How does a small protein hold on to a surface that is partly greasy and partly charged? That is the problem posed by this site on glutaredoxin from phage T4, where helices display nonpolar side chains among arginines and lysines. Covering nonpolar surface is generally favorable, but taking water away from a charge is costly.

Here is the target: MFKVYGYDSNIHKCVYCDNAKRLLTVKKQPFEFINIMPEKGVFDDEKIAELLTKLGRDTQIGLTMPQVFAPDGSHIGGFDQLREYFK

And here is our starting minibinder, 68 residues long: SMKEIVEKEILEIIKEADERGVEMDDFDFLMLAVNFISKKTGYSINEVFEVAVKPFLKYLEEKKKLQN

This is the structural model for those sequences.
Amino acid sequence: MFKVYGYDSNIHKCVYCDNAKRLLTVKKQPFEFINIMPEKGVFDDEKIAELLTKLGRDTQIGLTMPQVFAPDGSHIGGFDQLREYFK
Amino acid sequence: SMKEIVEKEILEIIKEADERGVEMDDFDFLMLAVNFISKKTGYSINEVFEVAVKPFLKYLEEKKKLQN
């Protein structure tokens, strides 16, 4: 199952997050959406830590959204990389 | 209803595209159609997408069957 870390646009607008989910829907790929900001301005520290571990990063500074992972656990990247993944 | 309006609009767009022989990436086509319907009707992109995606995917599956 694909995993998409990102913002819910009702809380923090993220068009690339919306489009990543839409692209997976059009490609008929099941995915889990992992909301890193459950309330405006309040990060989910557990989900951020999980994401940083998967990326091999120590900090979220400079980290953009979305971050997409393939079913095998490999890191795809953001929306542009997800488009390239299906080519 | 919003659902009935959007369903009618997406089916008309698909029909016209087929008649003209439009060749375009499926995601790009759907998002252009969703944006057009949203602007025409005033419904949000999310509202339109949630309604339009299922008829569109059904069309793609039926088109695939006819080619085989």
């Amino acid at each position: 199952m694909f995993k998409v870390y990102g913002y819910d646009s009702n809380i923090h607008k993220c068009v690339y997050c919306d489009n990543a989910k839409r692209l997976l829907t059009v490609k008929k790929q099941p995915f889990e959406f992992i909301n890193i900001m459950p309330e405006k301005g309040v990060f989910d520290d557990e989900k951020i830590a999980e994401l940083l571990t998967k990326l091999g990063r120590d900090t979220q500074i400079g980290l953009t959204m979305p971050q997409v992972f393939a079913p095998d656990g490999s890191h795809i990247g953001g929306f542009d990389q997800l488009r390239e993944y299906f080519k | 209803s919003m659902k009935e309006i959007v369903e009618k609009e997406i089916l008309e767009i698909i029909k016209e595209a087929d008649e003209r022989g439009v060749e375009m990436d499926d995601f790009d086509f759907l998002m252009l159609a969703v944006n057009f319907i949203s602007k025409k009707t005033g419904y949000s992109i999310n509202e339109v997408f949630e309604v339009a995606v299922k008829p569109f995917l059904k069309y793609l599956e039926e088109k695939k069957k006819l080619q085989n």

Every structure and every verdict on binding here comes from computation, not from experiment.

At the outset, the binder's second helix sets F27 against target N19, R22, L23, V26 and F79, while binder M31 rests on target R22 and binder D28 pairs with target R83. From the third helix, F49 lies across target R22, T25 and V26. We compare each mutant with the best design so far, which we call the parent sequence.

## D26L and I45W

The D26L, I45W form of the binder is predicted to grip the target far less tightly. In the parent sequence, D26 only grazes target V26, and I45 only grazes target R22. The mutant cannot be placed reliably, so we have no new contacts to read. Perhaps tryptophan is too bulky here, but this pair alone cannot assign blame. We keep neither swap.

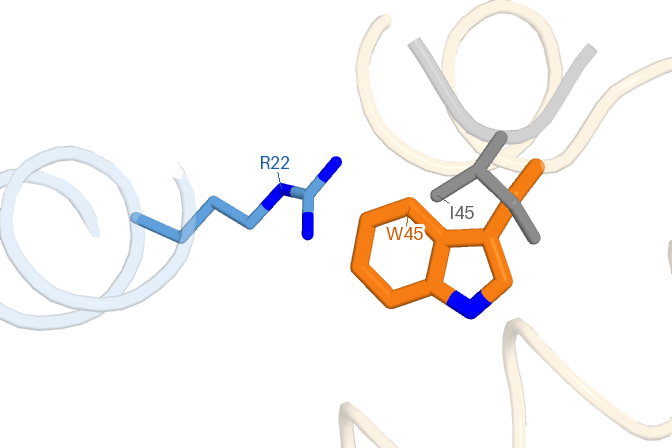
Binder I45W beside target R22, with the old side chain gray, the new one orange and the target blue. Here and below, any dashes link polar atoms that lie close in one sampled model; the text follows the consensus of the predictions, so the two can differ.

## E61Q

Next comes E61Q, and the result is modelled as a far looser binder than the parent sequence. Glutamate and glutamine alike just brush target K28 from the third helix. Elsewhere, binder N46 loses its hydrogen bond to target R22, and binder L57 comes away from target K28. Removing a negative charge near that lysine may unsettle the whole helix. E61 stays.

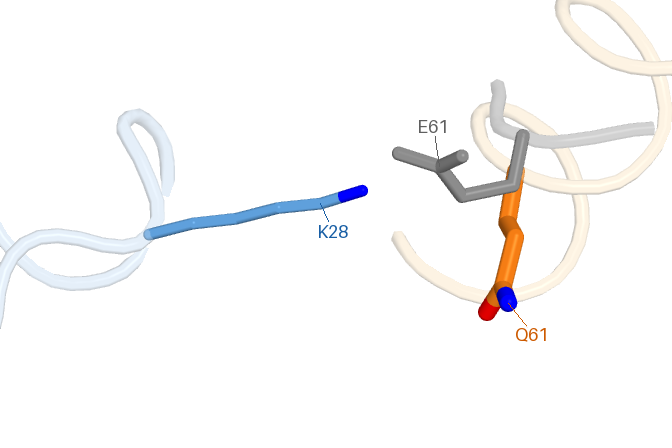
Binder E61Q beside target K28.

## L57H

The predicted grip of the L57H variant tightens. Leucine, on the third helix, lies against target V26 and K28. Histidine still leans on K28, and it hydrogen bonds to the backbone of target T25 and V26. Binder D25 also gains a salt bridge to target R83. The likely advantage is a ring that both packs and satisfies exposed backbone at the end of a target helix. This becomes the parent sequence.

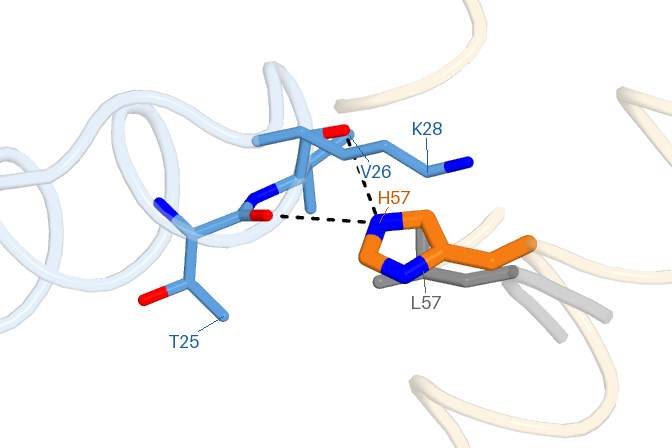
Binder L57H with target T25, V26 and K28.

## L32K and N46D

The L32K, N46D form is computed to grip slightly more tightly. Position 32 makes no lasting target contact with either side chain. At position 46, on the third helix, the hydrogen bond to target R22 becomes a salt bridge. Aspartate adds a complementary charge in nearly the same shape, a plausible explanation, although neither swap is tested alone. We carry both forward.

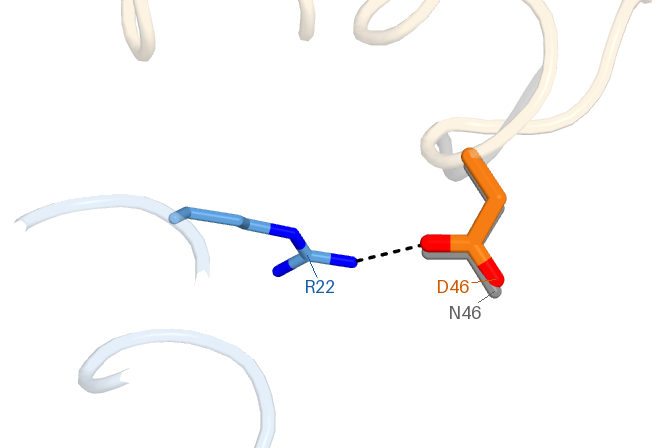
Binder N46D with target R22.

## I14L and F56Y

With I14L and F56Y, we get a predicted looser binder than the parent sequence. Position 14, in the first helix, stays off the target, while the new tyrosine just reaches target V26. Binder L30 and H57 settle against that valine, but H57 loses its bond to the target T25 backbone. Binder D25 and F27 also let go of target R83 and N19, respectively. The added packing apparently fails to repay those losses, and we drop both swaps.

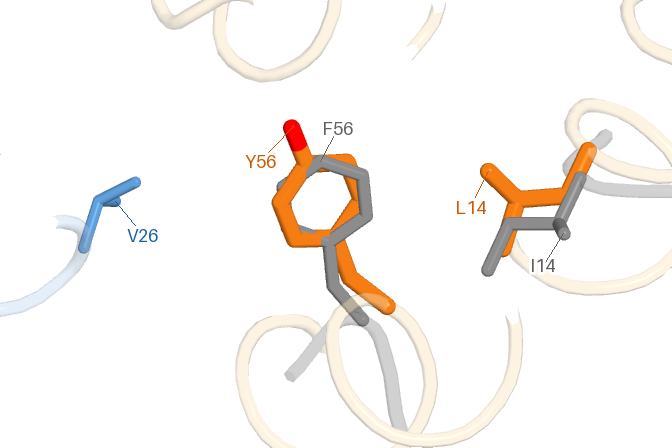
Binder F56Y and I14L, shown with target V26.

## L11R, L30V and Q67N

The modelled grip of the L11R, L30V, Q67N variant loosens. On the second helix, V30 packs against target V26, which leucine only skimmed. Other contacts form, including binder V53 with target T25, while binder F27 loses target N19. Positions 11 and 67 never steadily meet the target, so the contacts leave the decline largely unexplained. Arginine at 11 might disturb the binder's own fold. The parent sequence stands.

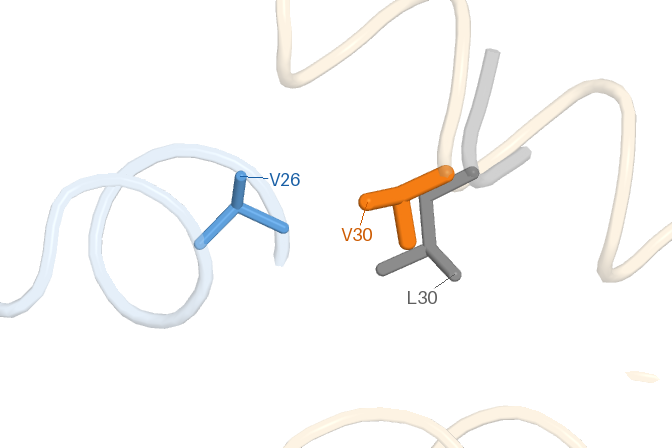
Binder L30V with target V26.

## F49W and H57I

The F49W, H57I form is expected to grip less tightly. Tryptophan covers target R22, T25 and V26, just as phenylalanine does. Isoleucine touches target V26, but its side chain cannot make histidine's hydrogen bonds. Charges shuffle too: binder E61 loses a salt bridge it has by now formed with target K28, and binder D46 pairs with target K13 but approaches the like-charged target D18. Lost polar contacts may be the cost, and neither swap survives.

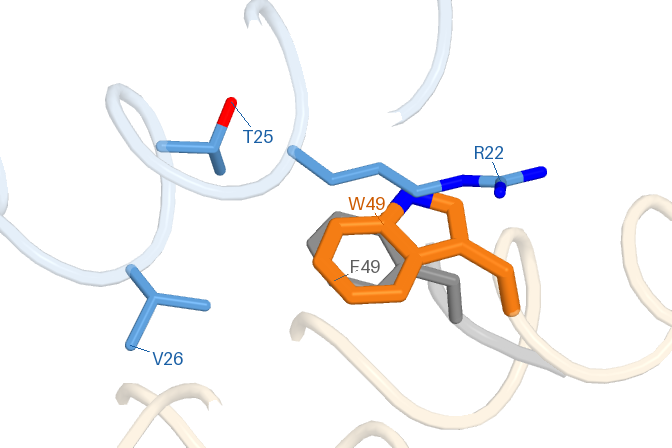
Binder F49W with target R22, T25 and V26.

## I45Q and F49E

Now we evaluate I45Q with F49E, and the prediction is a far looser binder, with no dependable placement on the target. In the parent sequence, I45 hardly meets target R22, whereas F49 covers target R22, T25 and V26. You might expect glutamate to suit an arginine, but it probably cannot replace the ring's broad nonpolar face. We cannot separate the swaps, and we discard both.

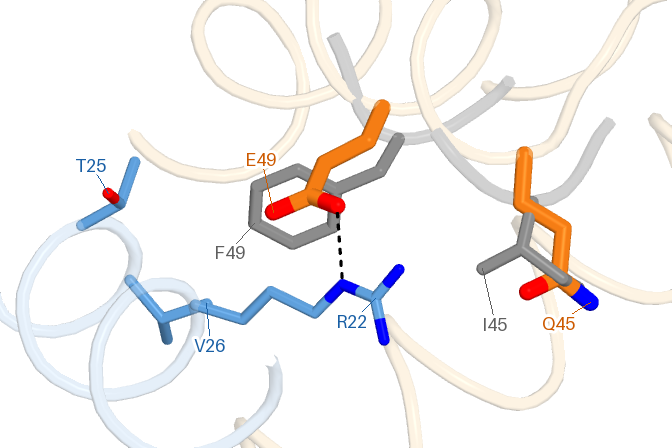
Binder F49E and I45Q with target R22, T25 and V26.

## I10M, L30V and K65A

The computed grip of the I10M, L30V, K65A variant tightens. Valine again turns a glancing touch on target V26 into packing, and binder V53 now rests on target T25 and V26. Positions 10 and 65 remain off the interface. A shorter side chain at 30 may let the helices sit closer. But remember that L30V also appears in an earlier mutant that fares worse, so its companions evidently matter. All three swaps enter the parent sequence.

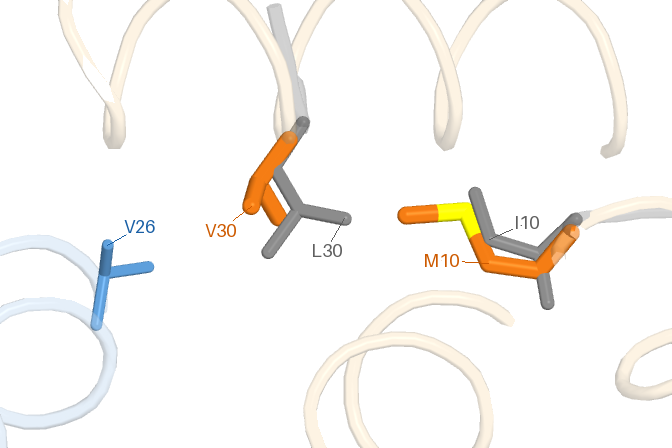
Binder L30V and I10M, shown with target V26.

## E50Q

The E50Q form is predicted to grip about as tightly as the parent sequence. Neither side chain steadily engages the target from this spot on the third helix. The same chemical change is costly at position 61, presumably because a target lysine lies within reach there. We keep E50.

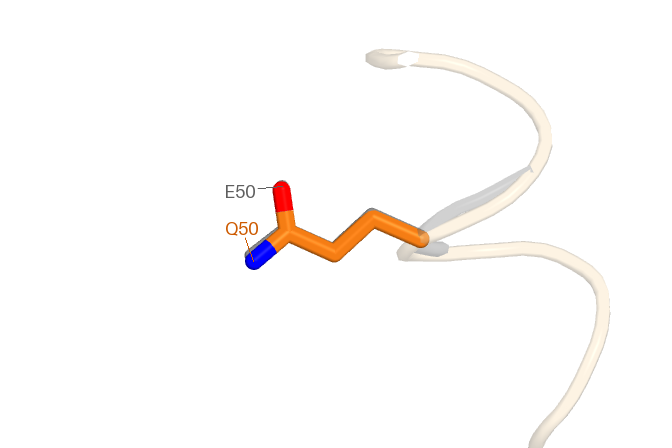
Binder E50Q, with no target residue near enough to draw.

## F27I, F49E and H57Y

Put F27I, F49E and H57Y together, and the modelled result is a far looser binder. These swaps replace both phenylalanines that spread over the target, along with the histidine that bonds to its backbone. No trustworthy arrangement of the complex emerges. F49E is again a suspect, though any of the three could contribute, and we keep none.

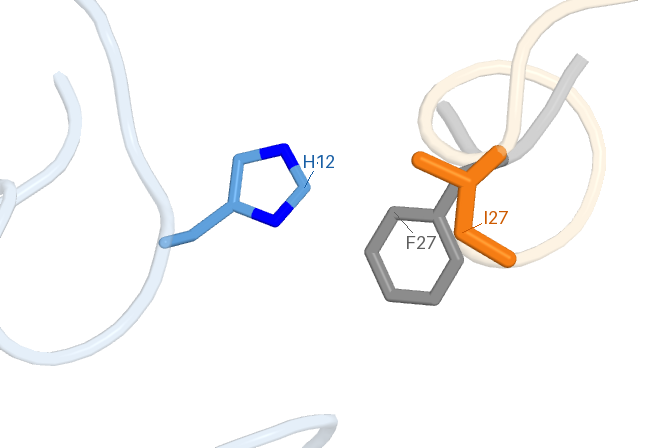
Binder F27I near target H12, with the old binder overlaid on the new pose.

## I14L

The expected grip of the I14L variant neither tightens nor loosens appreciably. Position 14 stays clear of the target, although binder H57 gains packing against target V26. Trading one branched nonpolar side chain for another seems tolerated here, and the parent sequence is unchanged.

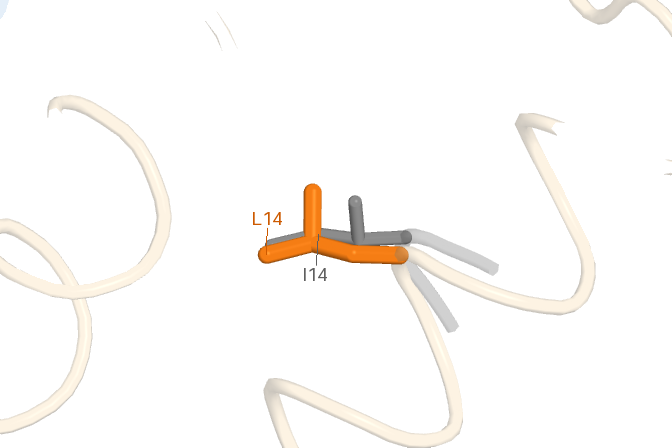
Binder I14L, with no target residue within drawing range.

## F56Y and Q67N

The F56Y, Q67N form is computed to grip about as tightly as the parent sequence. Neither position holds the target, before or after. Binder D26 gains packing against target V26 and K27, plus a salt bridge to that lysine, so extra contacts need not mean a better prediction. We leave both swaps behind.

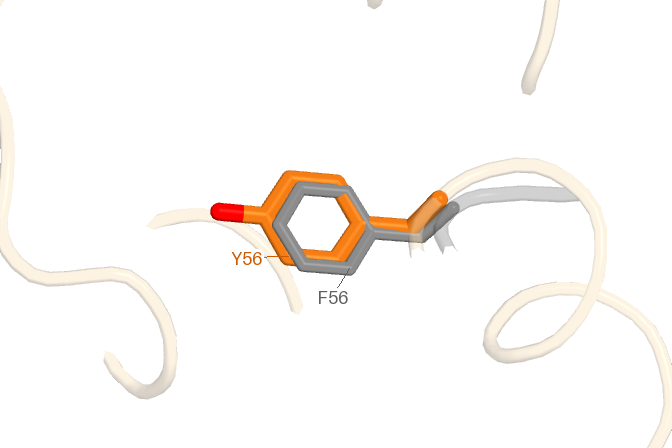
Binder F56Y, with no target residue close enough to show.

## D26L

With D26L alone, we get about as tight a predicted binder as the parent sequence. Leucine, like aspartate, merely skims target V26, and we keep D26. This points toward I45W as the trouble in our first mutant, although the parent sequence has changed since then.

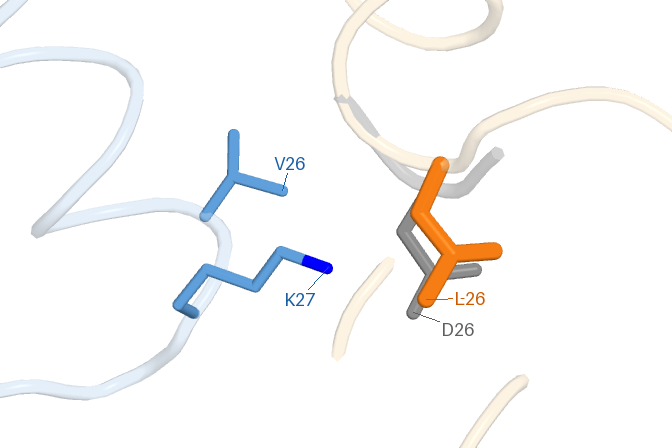
Binder D26L with target V26 and K27.

## What this target wants

The best design overall carries I10M, L30V, L32K, N46D, L57H and K65A, and is predicted to bind far more tightly than the start.

Here is its sequence: SMKEIVEKEMLEIIKEADERGVEMDDFDFVMKAVNFISKKTGYSIDEVFEVAVKPFHKYLEEKKALQN

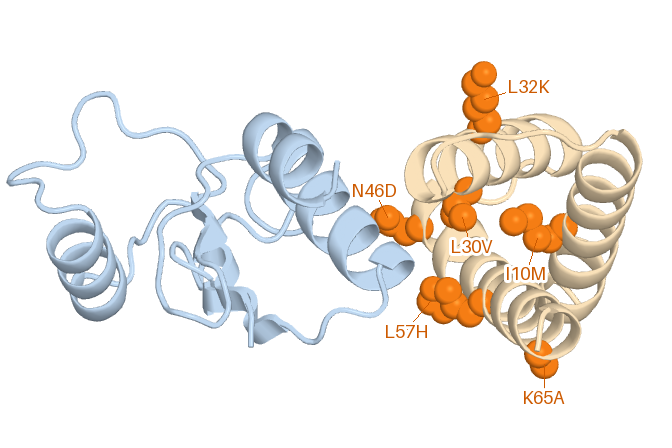
The final complex, with the target pale blue, the binder pale orange and side chains that differ from the start as orange spheres.

The predictions favor a nonpolar center built from the binder's second and third helices. F27 and F49 supply broad aromatic faces, M31 lies along target R22, and the compact V30 and V53 close around target V26.

Around that center, they favor acidic partners for the target's positive charges: binder D25 and D28 for target R83, binder D46 for target R22, and binder E61 for target K28. At binder position 57 they prefer histidine, which can both pack and hydrogen bond to the target backbone.

They argue against neutralizing binder E61. Less directly, because those swaps come in groups, they also argue against glutamate at 49, tryptophan at 45, and a purely nonpolar side chain at 57.